Student: The site on this target features a tryptophan, just ahead of a pair of cysteines. The protein is a thiol-disulfide isomerase or thioredoxin from Chitinophaga arvensicola, and the binder is a 69-residue minibinder.

Target: MTYLNQQLYKSMSNALPDKTHLFNNMADTTSDILQVLGAKYKGNVVYVDYWAPWCVPCMQEMRQSALLKNNFNNKPVIFLYLAIHCDQDSWEKTIKREQIKGEHYLVSDKEFDLLNKRINIIGIPRYMLIDKSGTITQTNAPRPSDLENISTAISQLLNQ

Starting binder: MLTEEQRKELEEAAEEAKKYFKKKYPDYDVSPIIVDGDVSDVPVSDDKVKFISIDPDSYIFLAIIFKKR

Predicted structure:
């Protein structure tokens, strides 16, 4: 009993949360990854969160994002987490430790360099909104802790 | 103003970022600094590659200063 409980506890603390998908390597050398992912999630409003495992303010916002996700439970809203400037192991460990639900993409430095020529991210956390057609509507969207403003923005995009 | 818990978290973040960026940019000295104030005080030069983690609501961030060797 005690050994089994310890193994179940370890498995729970090392397991991905429900409704969580980790992937990478979707762009070729010429593709803008945000355009690729916008097409992937067409039909949904996409809330994009740029983060890294070493980014303390990113972690603080992720820990507060549950209220925002509850507001849009069962709505066609994708919470897309773009991890930058980190390796695979650090990325996976952080997602499991923080239990961050959503769509997780590991952005390579090559992918980030191409993307950043267009969007010019100089610091994280950074948030963006993509509408149901895959068009970026805000390149500097409200953060999760600004719950009223981000919820209003997402609701407006859902009603288009 | 940083709390002691916030400072400890930022110090751990600085070490993790330094490890990552030193591995990726071996020709640079990588110096993460904790900034509690105005981002305009962070030095910029032609030889530096700068990446800043910004939290606009708390005025606390981790600046990562790259200086080519």
């Amino acid at each position: 009993m005690t050994y089994l409980n310890q193994q179940l506890y370890k498995s729970m603390s090392n397991a991905l949360p429900d409704k969580t998908h980790l992937f990478n390597n979707m762009a070729d050398t010429t593709s803008d990854i945000l355009q690729v992912l916008g097409a992937k999630y067409k039909g949904n409003v996409v809330y994009v969160d740029y983060w890294a495992p070493w980014c303390v303010p990113c972690m603080q916002e992720m820990r507060q994002s549950a209220l925002l996700k509850n507001n849009f439970n069962n709505k066609p809203v994708i919470f897309l987490y773009l991890a930058i400037h980190c390796d695979q192991d650090s990325w996976e460990k952080t997602i499991k430790r923080e239990q961050i639900k959503g769509e997780h993409y590991l952005v390579s430095d090559k992918e980030f360099d191409l993307l950043n020529k267009r969007i010019n991210i100089i610091g994280i956390p950074r948030y963006m909104l993509i509408d149901k057609s895959g068009t970026i509507t805000q390149t500097n969207a409200p953060r999760p802790s600004d719950l009223e403003n981000i919820s209003t923005a997402i609701s407006q995009l859902l009603n288009q | 103003m940083l709390t002691e818990e916030q400072r400890k978290e930022l110090e751990e973040a600085a070490e993790e970022a330094k490890k990552y960026f030193k591995k990726k940019y071996p020709d640079y000295d990588v110096s993460p600094i904790i900034v509690d104030g105005d981002v305009s005080d962070v030095p910029v030069s032609d030889d530096k590659v700068k990446f800043i983690s910004i939290d606009p609501d708390s005025y606390i961030f981790l600046a990562i200063i790259f200086k080519k060797r």

How do they meet?

Tutor: The binder's first helix lies against that tryptophan, the target's Trp54, and its second strand forms backbone hydrogen bonds with the target's Ile122 and Ile124. All the structures and binding effects we discuss come from computation, not from experiment.

Student: Each variant mutates the working design, meaning the best binder so far. Take A13Y, in the helix, where alanine rests against the target's Trp54.

Tutor: It underperforms in silico, and no reliable pose emerges. Tyrosine is probably too bulky for a spot so close to the target.

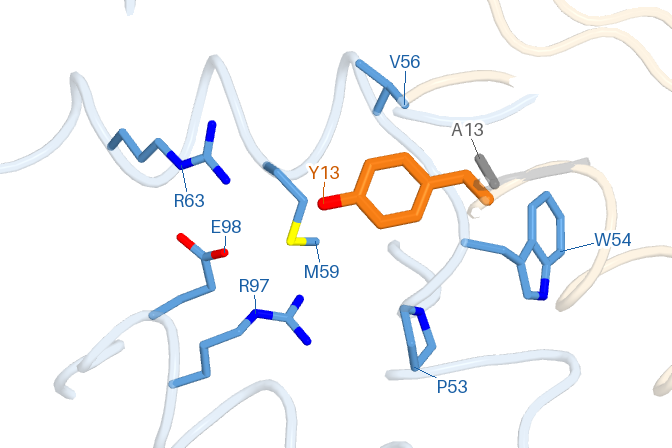
A13Y near the target's Trp54 and Val56, with the old side chain gray, the new one orange and target residues blue. Here and below, any dashes link polar atoms that lie close in one sampled model; the text goes by what most predictions agree on, which may be fewer bonds.

Student: What about K50F, on the second strand? The lysine makes no lasting contact with the target.

Tutor: The modelled interface improves, and this becomes the working design. The pose shifts: Phe50 lies against the target's Trp54, His85, Ile122, Gly123 and Ile124, roughly where the binder's Phe51 sat, while Phe51 now pairs its backbone with Ile122. A flat, nonpolar ring likely suits this largely hydrophobic patch.

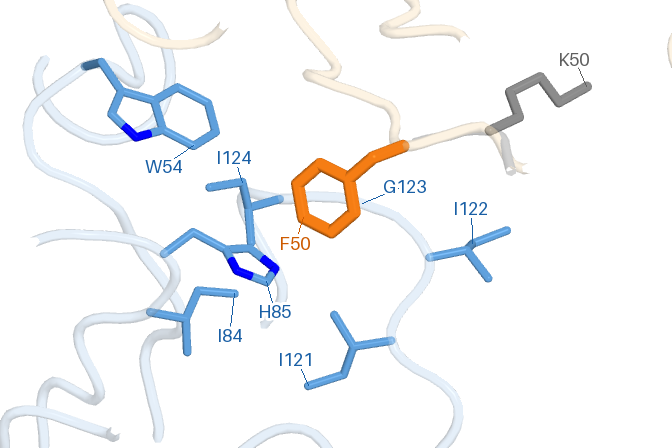
K50F, with the old binder laid onto the new pose, by the target's Trp54, His85 and Ile122 to Ile124.

Student: Suppose we combine F50M with I54T. Phe50 occupies that patch, and the binder's Ile54, further along the strand, touches the target's Pro57.

Tutor: The modelled interface deteriorates sharply. Thr54 still touches Pro57, but Met50 keeps only His85 from the patch. Losing the ring is the likelier cause, though the two mutations aren't separated.

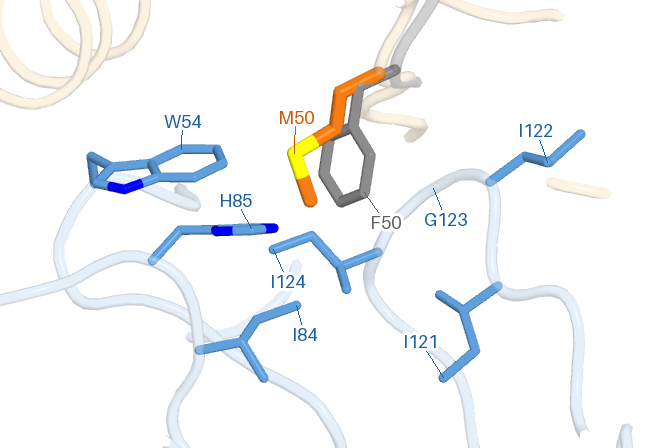
F50M among the target's Trp54, His85 and Ile122 to Ile124.

Student: And E9V with F51L? Glu9, in the helix, lies against the target's Val56. Phe51 leans on its Ile122 and makes backbone bonds to Ile122 and Ile124.

Tutor: That pair underperforms in silico. Val9 still meets Val56, and Leu51 keeps the backbone bonds but loses the packing on Ile122. The smaller side chain at 51 may be responsible, but Val9 could contribute.

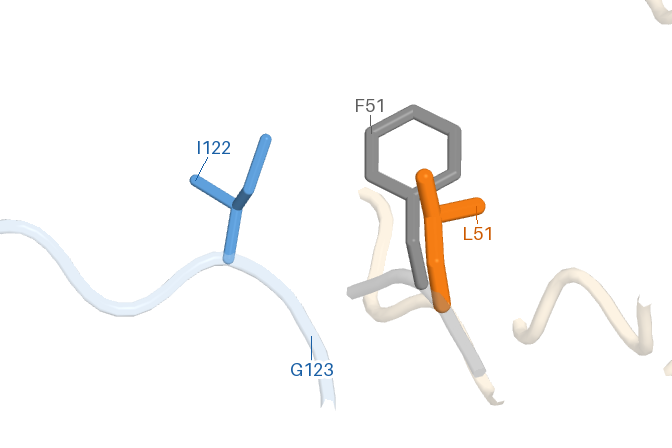
F51L beside the target's Ile122 and Gly123.

Student: The helix's Phe21 contacts the target's Trp54 and His85. What does F21L do?

Tutor: The modelled interface deteriorates. Leucine reaches only Trp54, and the binder's Tyr20 rearranges, giving up the target's His85 and Asp109 for Trp54 and the Asp87 backbone. The aromatic ring seems to help organize this corner.

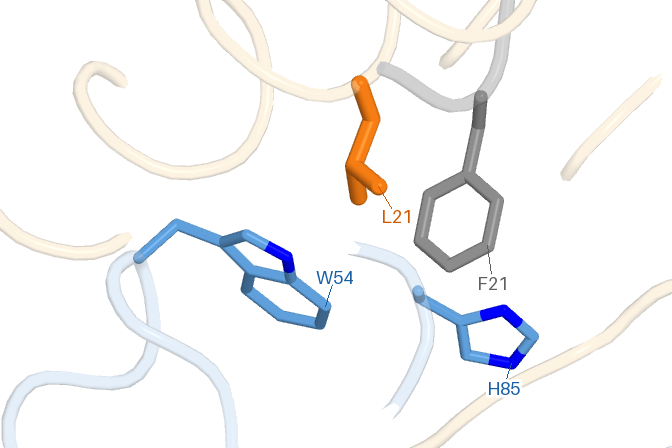
F21L with the target's Trp54 and His85.

Student: How does A17V fare? That helix alanine also sits against the target's Trp54.

Tutor: In silico, it underperforms. Valine keeps the contact, and the binder's Tyr20 gains a hydrogen bond to the target's Cys86 backbone, so the contacts don't explain the result. Perhaps a branched side chain crowds the tryptophan.

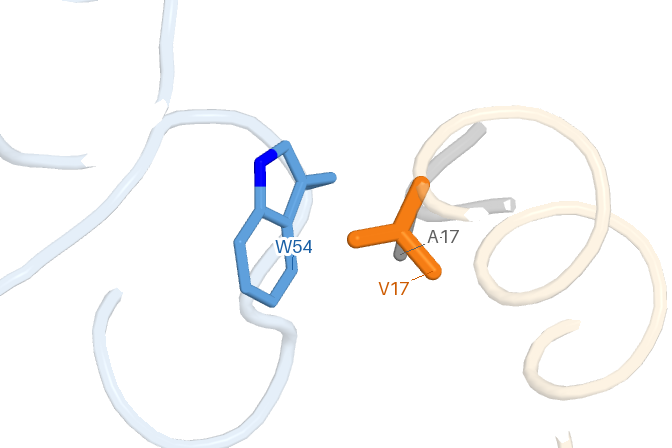
A17V next to the target's Trp54.

Student: Consider F51W with I52V. Phe51 has its backbone bonds and its packing on the target's Ile122, while Ile52 touches the target's Trp54 and Pro57.

Tutor: This variant outperforms the working design in silico, so both mutations are carried forward. Trp51 preserves the backbone bonds and Val52 has the same partners as isoleucine. No new contact accounts for the gain, and neither mutation can be credited alone.

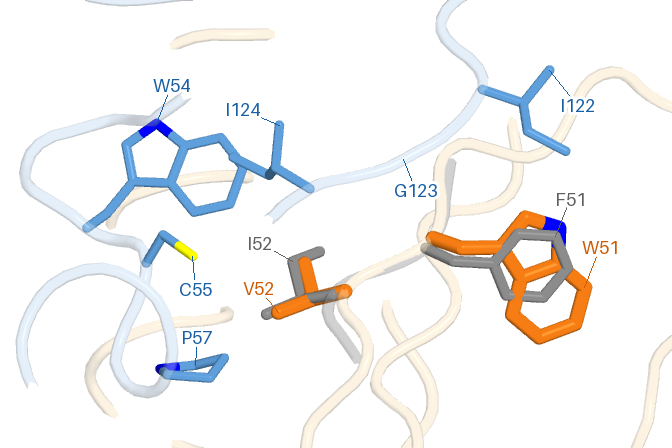
I52V and F51W with the target's Trp54, Pro57 and Ile122 to Ile124.

Student: What of A13T? In the current pose, Ala13 only grazes the target's Trp54 and Val56.

Tutor: The modelled interface improves, and Thr13 joins the working design. It packs against Trp54 and hydrogen-bonds to the Val56 backbone. The binder's Glu9 gains a hydrogen bond to the target's Gln60 and its Glu12 reaches Val56, although its Tyr20 loses the bond to Asp109. Threonine apparently offers a useful methyl and hydroxyl without tyrosine's bulk.

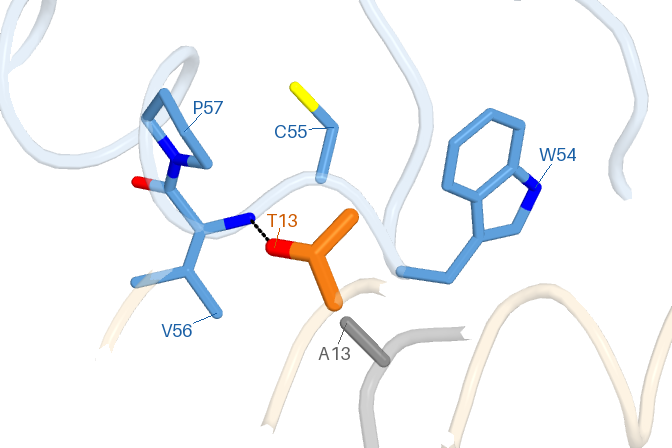
A13T by the target's Trp54, Cys55, Val56 and Pro57.

Student: Further along the helix, Lys24 forms a salt bridge with the target's Asp109. What happens with K24V?

Tutor: The modelled interface holds level, so the lysine stays. Valine hardly reaches Asp109, but the binder's Tyr20 bonds to it again, and the binder's Lys23 pairs with the target's Asp87. These polar contacts may simply compensate.

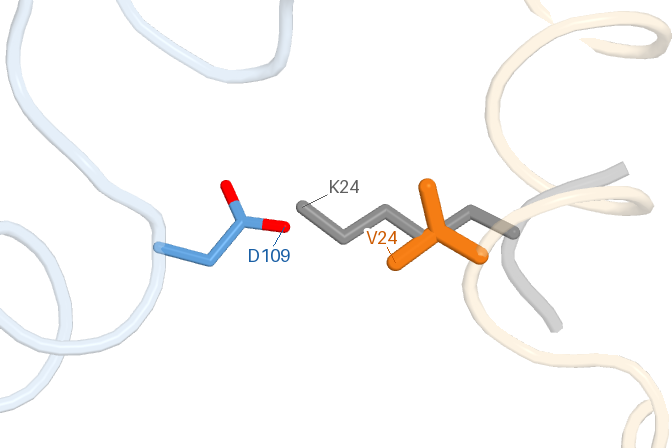
K24V near the target's Asp109.

Student: And L10E, where the helix leucine just brushes the target's Pro57?

Tutor: It performs about the same in silico and isn't kept. Glu10 finds no stable partner. The binder's Asp57 gains a salt bridge to the target's Arg143, while the binder's Ile54 loses touch with Pro57. Position 10 looks peripheral.

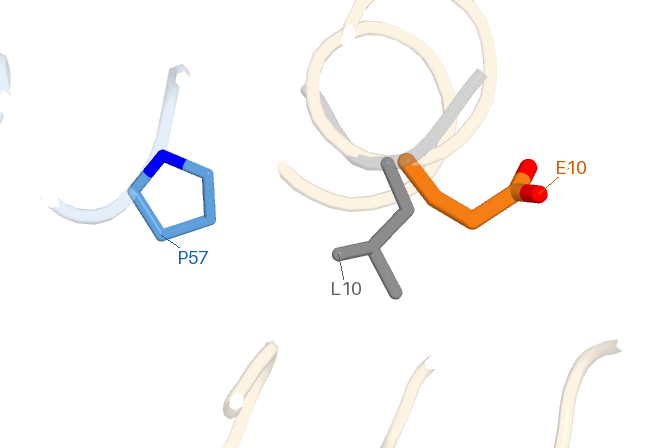
L10E near the target's Pro57.

Student: Take T13S with I54P. Thr13 touches the target's Trp54 and bonds to its Val56 backbone. The binder's Ile54 rests on the target's Pro57, with a backbone bond to Arg143.

Tutor: Together they underperform in silico. Pro54 retains those contacts. Ser13 bonds to the backbones of Trp54 and Val56, but neither it nor the binder's Tyr20 packs on Trp54 any longer. Threonine's missing methyl could matter, and so could proline's poor fit to a strand.

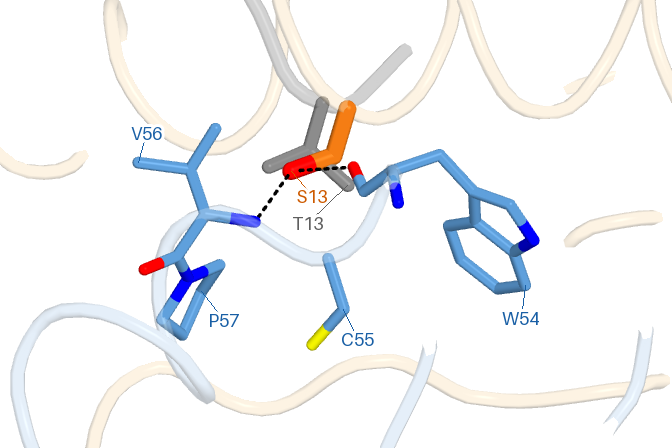
T13S by the target's Trp54, Cys55, Val56 and Pro57.

Student: What about E16K with S53D? The helix's Glu16 lies along the target's Trp54. The strand's Ser53 pairs its backbone with the target's Ile124 and hydrogen-bonds to Arg143.

Tutor: The modelled interface is essentially unchanged, and neither is adopted. Lys16 still packs on Trp54, presumably using its carbon chain as glutamate does. Asp53 keeps the backbone pairing but loses the bond to Arg143, despite their opposite charges.

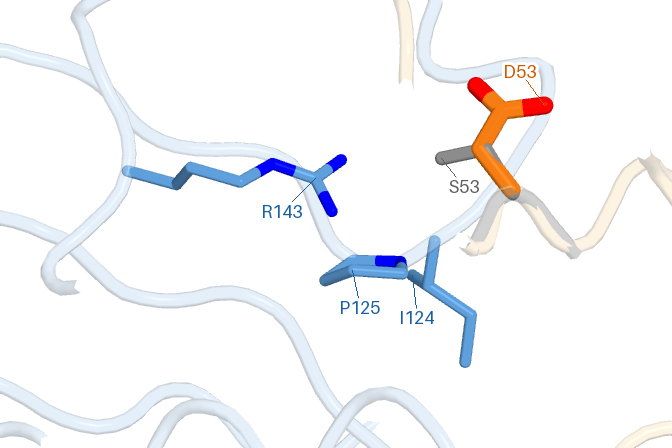
S53D with the target's Ile124, Pro125 and Arg143.

Student: How about A17R, replacing the alanine that faces the target's Trp54?

Tutor: It underperforms badly in silico, and the pose becomes uncertain. Taken with the valine result, this suggests there is room for little more than a methyl group.

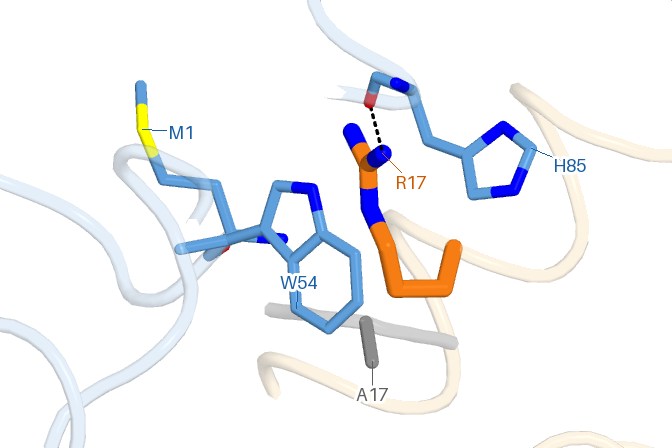
A17R near the target's Trp54 and His85.

Student: Glu9 touches the target's Val56 and Gln60, and hydrogen-bonds to the latter. What does E9Y do?

Tutor: It roughly matches the working design in silico, so glutamate remains. Tyrosine packs on the same residues without the hydrogen bond, which suggests that bond is replaceable.

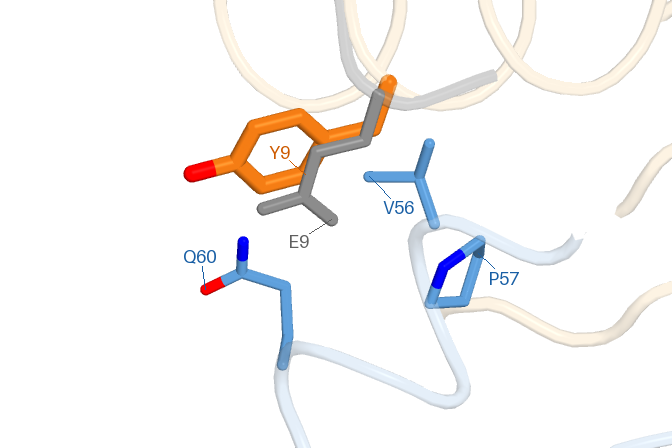
E9Y with the target's Val56, Pro57 and Gln60.

Student: What does F21L do now that the binder carries Thr13, Trp51 and Val52? Phe21 still contacts the target's Trp54 and His85.

Tutor: Again the modelled interface deteriorates. Here leucine keeps both partners, and the binder's Lys24 and Tyr25 gain contacts with His85. But the binder's Tyr20 loses His85 once more, along with its bond to the target's Cys86 backbone. Phenylalanine may matter partly by holding Tyr20 in place.

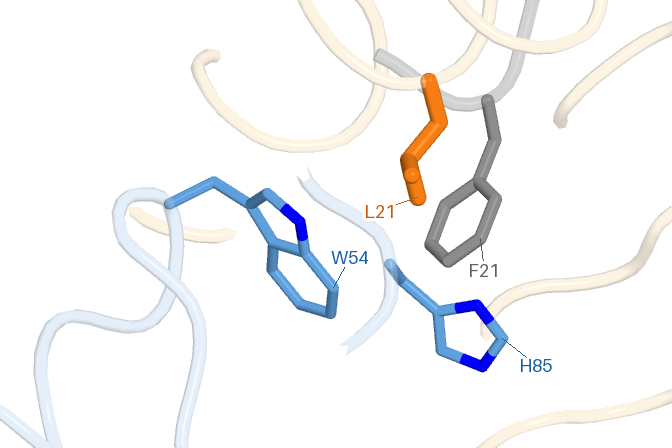
F21L beside the target's Trp54 and His85.

Student: Consider F50Y with W51I. Phe50 covers the target's patch from Trp54 and His85 across to Ile124, and Trp51 packs on Ile122 while making the backbone bonds.

Tutor: The combination underperforms in silico. Tyr50 reaches the same residues as phenylalanine, and Ile51 keeps the backbone bonds but no longer packs on Ile122. That echoes Leu51 and hints at a preference for an aromatic there, though burying tyrosine's hydroxyl might also cost something.

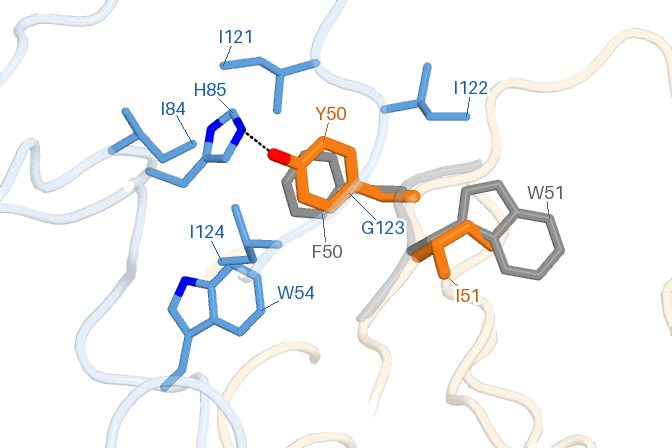
F50Y and W51I with the target's Trp54, His85 and Ile122 to Ile124.

Student: And E5T with Y20Q, both in the helix? Glu5 skims the target's Gln60. Tyr20 packs on the target's Trp54, His85 and Cys86, and bonds to the Cys86 backbone.

Tutor: The modelled interface deteriorates. Thr5 has no regular partner. Gln20 keeps Trp54 and His85 and bonds to the His85 backbone, but loses Cys86. Since Glu5 does so little, the lost ring is the more plausible cause.

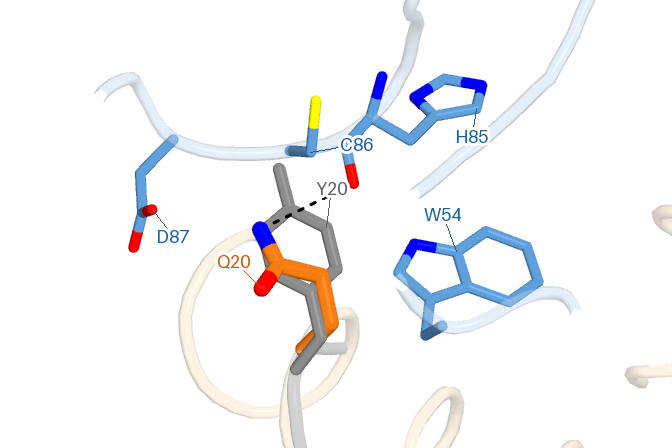
Y20Q by the target's Trp54, His85, Cys86 and Asp87.

Student: What about E5A with F50A, changing the glutamate that skims the target's Gln60 and the phenylalanine on the hydrophobic patch?

Tutor: This variant underperforms by a wide margin in silico. Ala5 makes no lasting contact. Ala50 touches the target's Trp54 and His85 but loses Ile122, Gly123 and Ile124, and the helix contacts shift too. As with methionine, leaving the patch uncovered probably does the damage, although position 50 isn't changed alone.

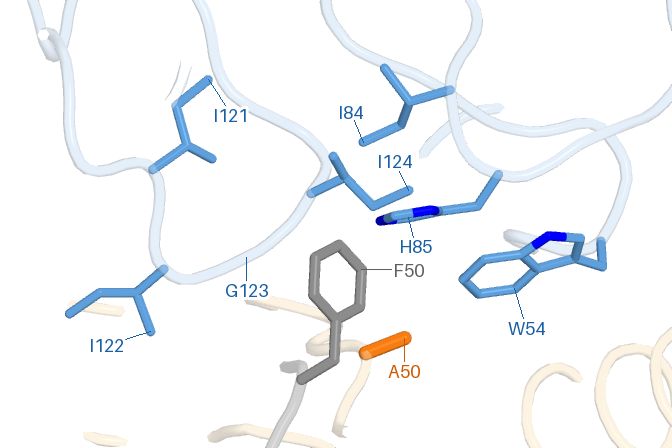
F50A among the target's Trp54, His85 and Ile122 to Ile124.

Student: And E5R by itself, reversing the charge at that glancing contact with the target's Gln60?

Tutor: The modelled interface neither improves nor deteriorates appreciably, and the working design stands. Arg5 finds no steady partner. This supports the inference that the losses in the paired variants come mainly from positions 20 and 50.

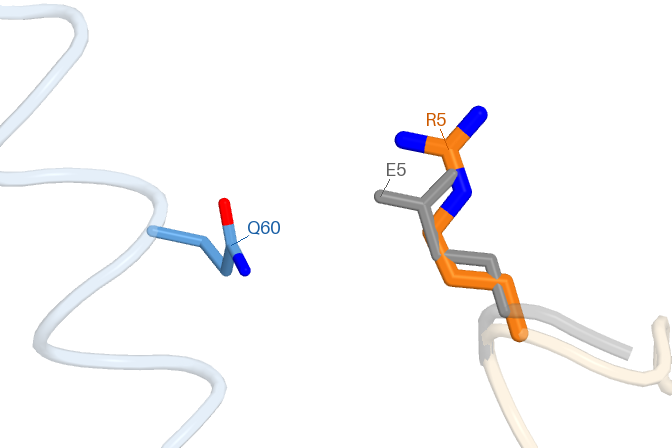
E5R near the target's Gln60.

Student: Which design comes out best overall?

Tutor: The one carrying A13T, K50F, F51W and I52V. It far outperforms the starting binder in silico, and its interface is predicted with confidence.

Final binder: MLTEEQRKELEETAEEAKKYFKKKYPDYDVSPIIVDGDVSDVPVSDDKVFWVSIDPDSYIFLAIIFKKR

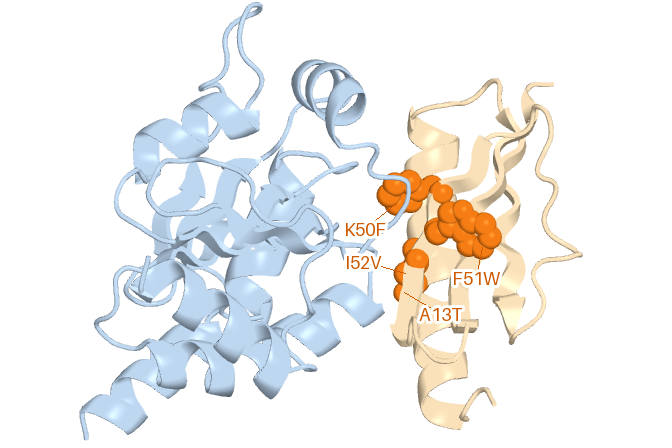
The whole final complex, with the target pale blue, the binder pale orange and the side chains that differ from the start as orange spheres.

Student: So what does this target want from a binder?

Tutor: The predictions favor surrounding the target's Trp54 with a helix and a strand. On the strand, they favor phenylalanine at 50, spanning the target's Trp54, His85 and Ile122 to Ile124, with backbone pairing through 51 and 53. Tryptophan at 51 and valine at 52 are favored as a pair. On the helix, they favor threonine at 13 for packing and a hydrogen bond to the target's Val56 backbone, alanine at 17, and aromatic rings at 20 and 21 against the target's His85.

Binder positions 5, 9, 10, 16, 24 and 53 tolerate at least one substitution, and the salt bridge to the target's Asp109 looks dispensable. The predictions argue against bulk at 13, against enlarging 17, and against giving up the rings at 20, 21, 50 and probably 51.